Substitutions in a minibinder against a Steinernema retropepsin domain

The target was the retropepsins domain-containing protein of Steinernema carpocapsae.

Target sequence: MIGPGAYCYARLDGDFLKCLVDTGSMITFVLRSAVPQSAKLKKANREAYTANGSKFRFDSKFEGVVTLGPARIKMTIFFVADLQNYHCELLLGTDCLTKLPRGRNVAFDFHTKNLLIGDYAIGLISS

Starting binder sequence: MPPVFPNEKGLRVYELFNELFNAGDDEKKAKKIIKELKKAIKDAGAPEEPLDLYIRVYLQYRKQ

Modelled complex:
Amino acid sequence: MIGPGAYCYARLDGDFLKCLVDTGSMITFVLRSAVPQSAKLKKANREAYTANGSKFRFDSKFEGVVTLGPARIKMTIFFVADLQNYHCELLLGTDCLTKLPRGRNVAFDFHTKNLLIGDYAIGLISS
Amino acid sequence: MPPVFPNEKGLRVYELFNELFNAGDDEKKAKKIIKELKKAIKDAGAPEEPLDLYIRVYLQYRKQ
């Protein structure tokens, strides 16, 4: 069954991370263990809601650069401490995906097992 | 991996997005869902407007 997301590798400020590109999510966040050492952390006052109806709070936020294939996206990234049972280090939501430059729109090609960023292909990986 | 939203109204957006994929080739149903989706996105307060992204993902999925 094909869902609205896929796993791939991406970079966050140069760190190579296992990433979930999730069109069903509206907020980009990273696990605490994957926060770049260079990050300038600020306290976050942002609650978040999940599709399960749960509610949680982001611990902190920072400005970072996401590199997804040929695209570099400077944005606010939140992190959650102690989030269990996640199979990725970085979740890219629509707050990231909508910032892709013109001509670099995201597409999922499950037949060839690629995430497309415009004409550029990124291999999909297993969860 | 449950999807994450800035407020509770994001669940409605997620549900409509899933209904859009379930519409498949039914263009009348898809157009109706897209209308509802546009309104739901506004109500959910998405940080960045995702409607065009959702439509492109659906069309790409329907093609394949």
């Amino acid at each position: 069954m094909i869902g609205p997301g896929a796993y791939c590798y991406a970079r966050l400020d140069g760190d190579f991370l296992k990433c979930l590109v999730d069109t069903g999510s509206m907020i980009t966040f990273v696990l605490r263990s994957a926060v770049p050492q260079s990050a300038k952390l600020k306290k976050a006052n942002r609650e978040a809601y999940t599709a399960n109806g749960s509610k949680f709070r982001f611990d902190s936020k920072f400005e970072g650069v996401v590199t997804l294939g040929p695209a570099r996206i400077k944005m606010t990234i939140f992190f959650v401490a102690d989030l269990q049972n996640y199979h990725c280090e970085l979740l890219l939501g629509t707050d990231c995906l909508t910032k892709l430059p013109r001509g670099r729109n995201v597409a999922f090609d499950f037949h060839t097992k690629n995430l497309l960023i415009g004409d550029y292909a990124i291999g999909l990986i297993s969860s | 991996m449950p999807p994450v939203f800035p407020n509770e109204k994001g669940l409605r957006v997620y549900e409509l997005f899933n209904e859009l994929f379930n519409a498949g080739d039914d263009e009348k149903k898809a157009k109706k869902i897209i209308k509802e989706l546009k309104k739901a996105i506004k109500d959910a307060g998405a940080p960045e407007e995702p409607l065009d992204l959702y439509i492109r993902v659906y069309l790409q999925y329907r093609k394949q």

All structures and rankings here came from computation, and no affinity was measured.

1. The first mutant was P6→Q/N7→Y, in the binder's N-terminal loop. P6 had rested against target M26 and I27, while N7 had only grazed target Y49. The mutant scored far below the starting design, which remained the parent. No reliable binding geometry emerged. Proline restricts the backbone and offers a nonpolar ring, and losing either property may have mattered, although the tyrosine could also have been responsible.

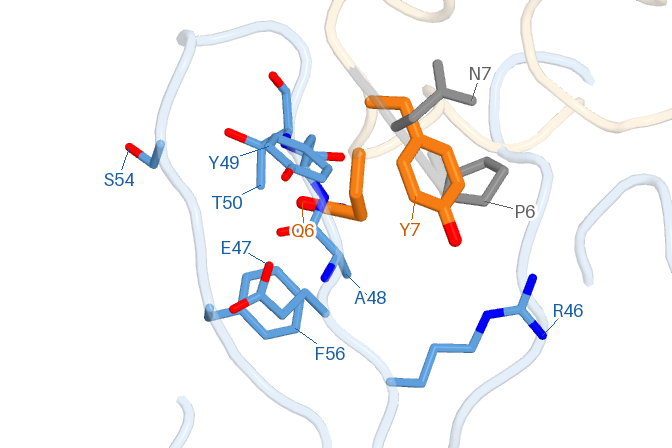
P6→Q/N7→Y overlaid on the parent's pose near target R46, Y49 and F56, with old side chains gray, new ones orange and target residues blue. In every panel, a dashed line is a polar contact in that particular model; the description keeps to bonds found in a majority of the models.

2. In N7→F/Q60→V, the loop asparagine beside target Y49 was replaced along with a helix 3 glutamine that had touched target A107 and hydrogen-bonded to the backbone of target F108. The predicted effect was strongly negative, and the binder could not be placed with confidence. Valine cannot form that side-chain hydrogen bond, and an aromatic ring at position 7 was again a possible liability.

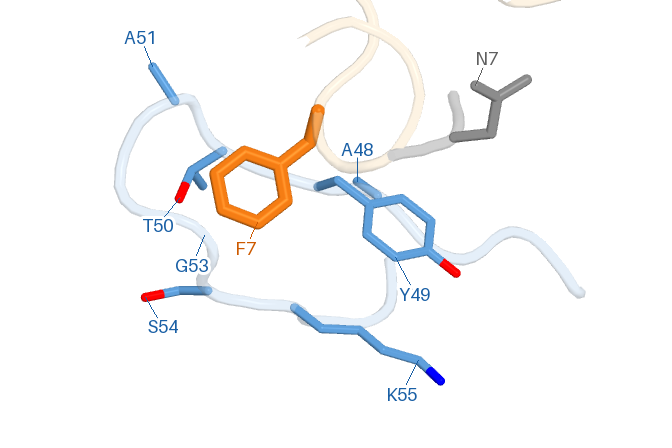
N7→F overlaid on the parent's pose near target Y49, T50 and A51.

3. V4→W/Y54→N altered both the loop and helix 3. Binder V4 had made backbone hydrogen bonds to target S25 and M26 and nestled against I27, F29 and F56; binder Y54 had leaned on target T94. This mutant ranked far lower than the parent and gave no dependable pose. Tryptophan may have been too large for the valine's site, while asparagine offered less packing surface than tyrosine.

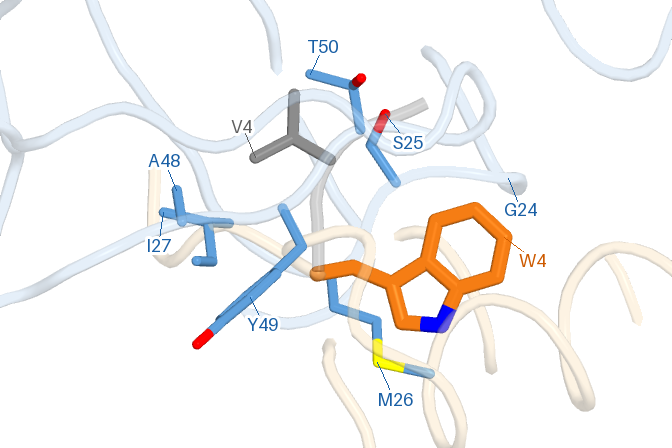
V4→W overlaid on the parent's pose near target S25, M26 and I27.

4. P2→L/V4→F put phenylalanine into the same valine site and replaced a loop proline that had touched target T50, A51 and N52. The pair was predicted to be highly deleterious. The new contacts were uncertain, but crowding by a large ring would fit both substitutions at position 4. Neither was tested alone.

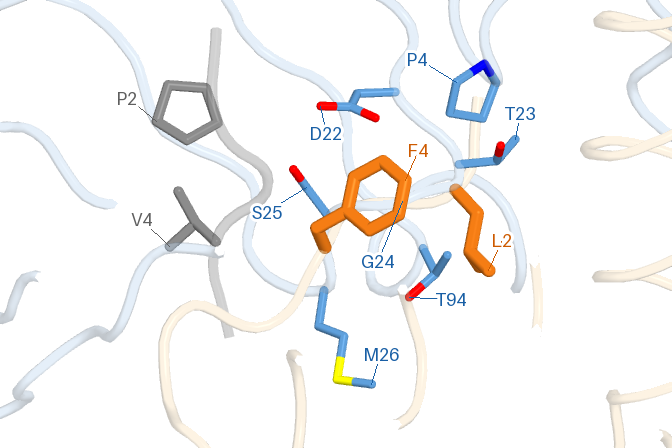
P2→L/V4→F overlaid on the parent's pose near target G24, S25 and M26.

5. E48→T/R56→S exchanged two charged residues of helix 3 for short, neutral ones. Binder E48 had lain against target D95, T98 and K99, and binder R56 had touched and hydrogen-bonded to target N105. The modelled interaction became much weaker, with no well-defined complex. Serine probably lacked the reach of arginine, and both new residues are less favorable in a helix than those they replaced.

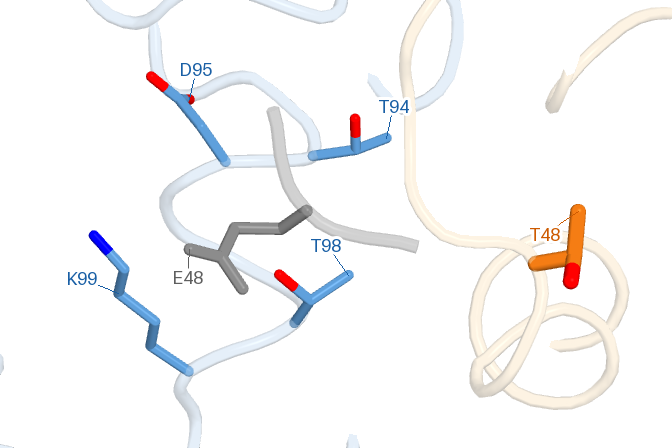
E48→T overlaid on the parent's pose near target D95, T98 and K99.

6. A44→I/Q60→G enlarged a helix 2 alanine that had just brushed target M26 and removed the side chain that had met target A107 and F108. The mutant scored well below the parent, and its placement was unreliable. As in mutant 2, the glutamine's hydrogen bond was no longer possible. Glycine may also have loosened helix 3, although a cost from isoleucine could not be excluded.

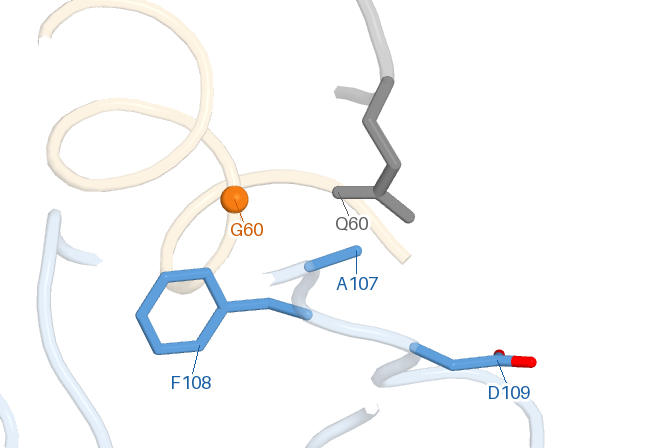
Q60→G overlaid on the parent's pose near target A107, F108 and D109.

7. P6→E/F17→Y replaced the proline lying on target M26 and I27 and added a hydroxyl to a helix 1 ring that had contacted target T23. This combination ranked lower than the parent. Binder E6 formed a salt bridge with target R46 but gave up the proline's contacts, while binder Y17 hydrogen-bonded to target T23 and also reached G3 and G24. The new polar interactions apparently did not repay the loss of nonpolar packing or loop rigidity.

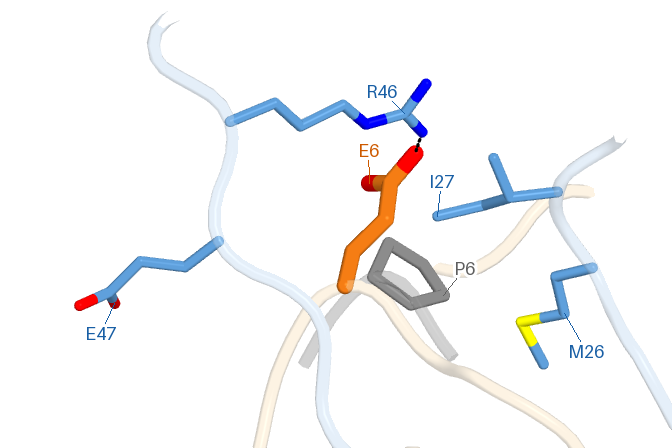
P6→E with target M26, I27, R46 and E47.

8. E8→P/F17→Y paired the same substitution beside target T23 with one at the start of helix 1, where E8 had lain against target Y49. The predicted effect was positive, and the mutant became the parent. Binder P8 kept the Y49 contact, and Y17 hydrogen-bonded to target T23 while touching G3, P4 and G24. Elsewhere, binder Q64 gained a hydrogen bond to the backbone of target F110. Since mutant 7 shared Y17, the difference lay at positions 6 and 8, where prolines plausibly steadied the passage from loop to helix.

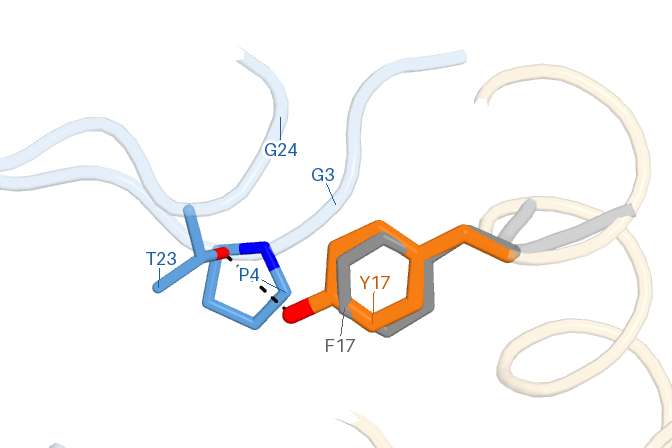
F17→Y with target G3, P4, T23 and G24.

9. M1→I/E49→L changed the binder's first residue, which had contacted target F56, L83 and Y86, and a helix 3 glutamate in marginal contact with target T98. The mutant ranked far below its parent and yielded no trustworthy pose. Branched isoleucine may have fitted less readily than flexible methionine; the scant contact at position 49 offered no explanation.

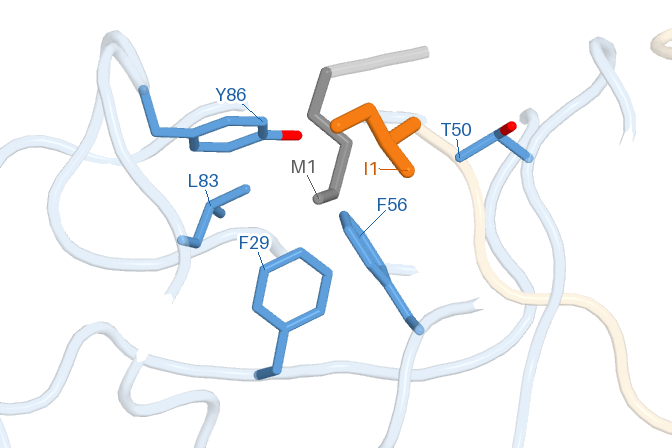
M1→I with target F56, L83 and Y86.

10. In F21→L/Q64→D, the helix 1 phenylalanine had touched target G3 and P4. The C-terminal glutamine had hydrogen-bonded to the backbones of target F108 and F110 and lain against D109 and H111. The pair was predicted to be beneficial and was carried forward. Binder L21 retained the contact with target P4, and D64 retained the bond to target F110 despite approaching the like charge of D109. The binder's loop also shifted, with P2 meeting target L91 and P3 losing a backbone hydrogen bond to target A51. These contacts did not readily explain the gain.

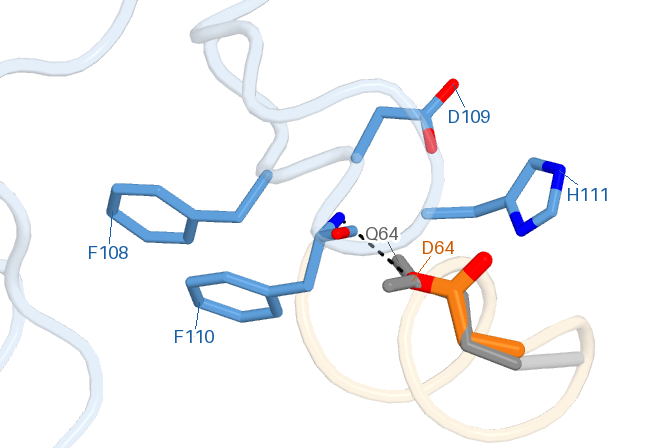
Q64→D with target F108, D109, F110 and H111.

11. Y54→F/D64→Q removed the hydroxyl from the binder ring on target T94 and restored glutamine where aspartate had bonded to target F110. The modelled interaction weakened greatly, leaving the binding geometry unresolved. Because earlier parents had accommodated Q64, suspicion fell mainly on the missing hydroxyl, although the two substitutions were not separated.

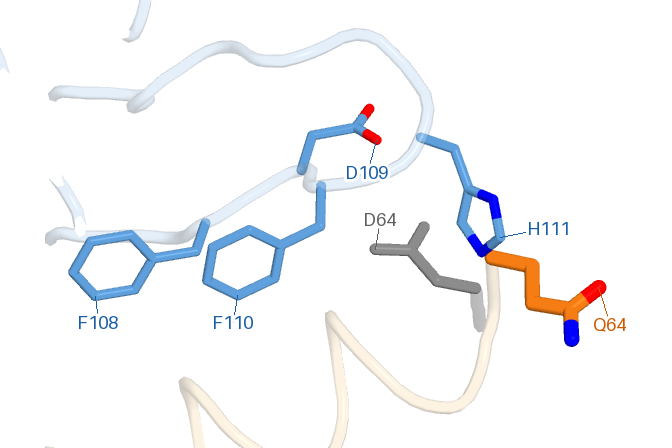
D64→Q with target F108, D109, F110 and H111.

12. Y17→L/P50→Q replaced the tyrosine that had hydrogen-bonded to target T23 and touched P4 and G24, together with a helix 3 proline on target T94. The mutant scored above the parent and succeeded it. Binder L17 touched only target P4, whereas Q50 hydrogen-bonded to target T94 and extended to T98. Binder Y54 gained a hydrogen bond to the backbone of target T23, and binder F5 and P47 gained packing against target Y49 and T98, respectively. Better polar pairing along helix 3 may have outweighed the lost tyrosine bond, but neither substitution could be credited alone.

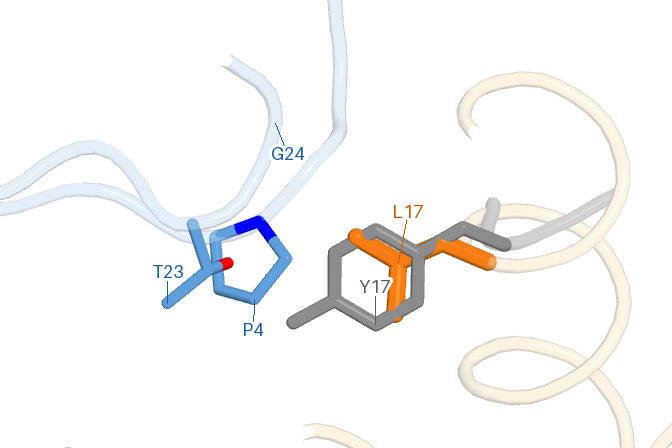
Y17→L with target P4, T23 and G24.

13. P3→K/N7→F returned to the binder's loop, where P3 had fitted against target G24, S25 and A51 and N7 had skimmed target Y49. The predicted effect was large and negative, and no convincing pose was found. A long, charged lysine may have been poorly suited to the compact proline's site. Phenylalanine at position 7, shared with mutant 2, was another candidate cause.

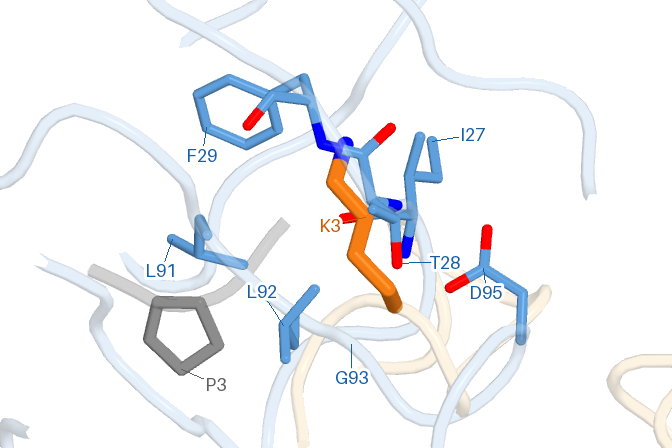
P3→K overlaid on the parent's pose near target I27, F29 and L91.

14. Y14→F/Q50→M made two binder side chains nonpolar with little change in size. Y14, in helix 1, had hydrogen-bonded to the backbone of target I2 and touched G24 and A51; Q50 had bonded to target T94 and touched T98. The mutant ranked much lower than the parent. F14 lay against target I2 and G24, and M50 against target M26 and T94, but both hydrogen bonds were gone, as was one from binder R56 to the backbone of target N105. Nonpolar contact seemed unable to stand in for these directional interactions.

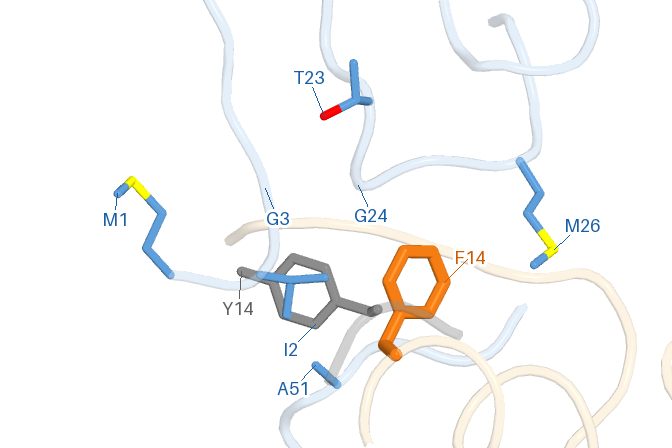
Y14→F with target I2, G24 and A51.

15. N7→L/L11→F altered the asparagine at the edge of target Y49 and a helix 1 leucine seated on target A51. The substitutions were predicted to be severely deleterious, and the new contacts could not be assigned. Phenylalanine may have crowded A51. Alternatively, since every replacement of N7 accompanied a large decline, asparagine may have supported the loop's shape.

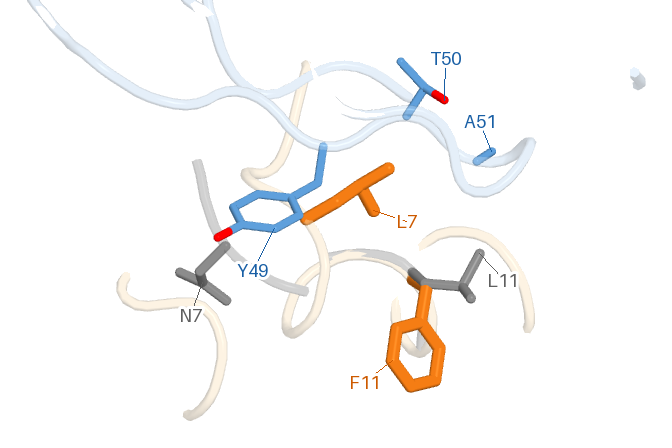
N7→L/L11→F overlaid on the parent's pose near target Y49, T50 and A51.

16. G10→F/P47→Y introduced aromatic rings at a helix 1 glycine in slight contact with target M26 and at a loop proline resting on target T98. The mutant scored far below the parent, without a credible bound arrangement. There may have been no room for a ring at position 10, or the loop before helix 3 may have depended on its proline.

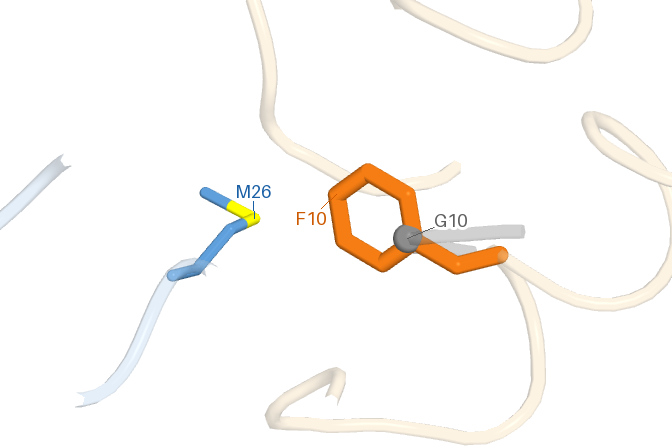
G10→F with target M26.

The best design overall was mutant 12, which ranked far higher than the start and had a confidently predicted interface. It carried E8→P/F17→L/F21→L/P50→Q/Q64→D, with position 17 having passed through tyrosine.

Final binder sequence: MPPVFPNPKGLRVYELLNELLNAGDDEKKAKKIIKELKKAIKDAGAPEEQLDLYIRVYLQYRKD

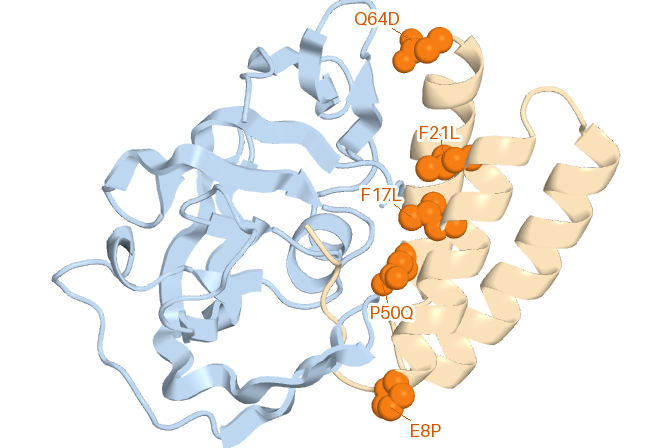
The final complex, with the target pale blue, the binder pale orange and side chains that differ from the start shown as orange spheres.

The predictions favored a binder whose N-terminal loop paired with the target's backbone, through V4 at target M26 and F5 at target Y49. Compact nonpolar side chains suited much of this region: V4 against target I27, F29 and F56, prolines at binder positions 3, 6 and 8, and L11 against target A51. Farther along helix 1, leucines at positions 17 and 21 sufficed to cover target P4.

Around this packing, the favored design used polar side chains, mostly to reach the target's backbone. Binder Y14 bonded to the main chain of target I2, Y54 to that of T23, R56 to those of N105 and G118, and D64 to that of F110. Binder Q50 hydrogen-bonded to target T94, while Q60 lay across target A107, D109 and L116.

The predictions disfavored aromatic bulk at binder positions 4, 7, 10 and 11, shortened side chains at 56 and 60, and removal of the hydrogen-bonding groups at 14, 50 and 54. They also disfavored trading the packing of P6 for a salt bridge. Because every mutant carried two substitutions, these preferences for individual positions remained inferences.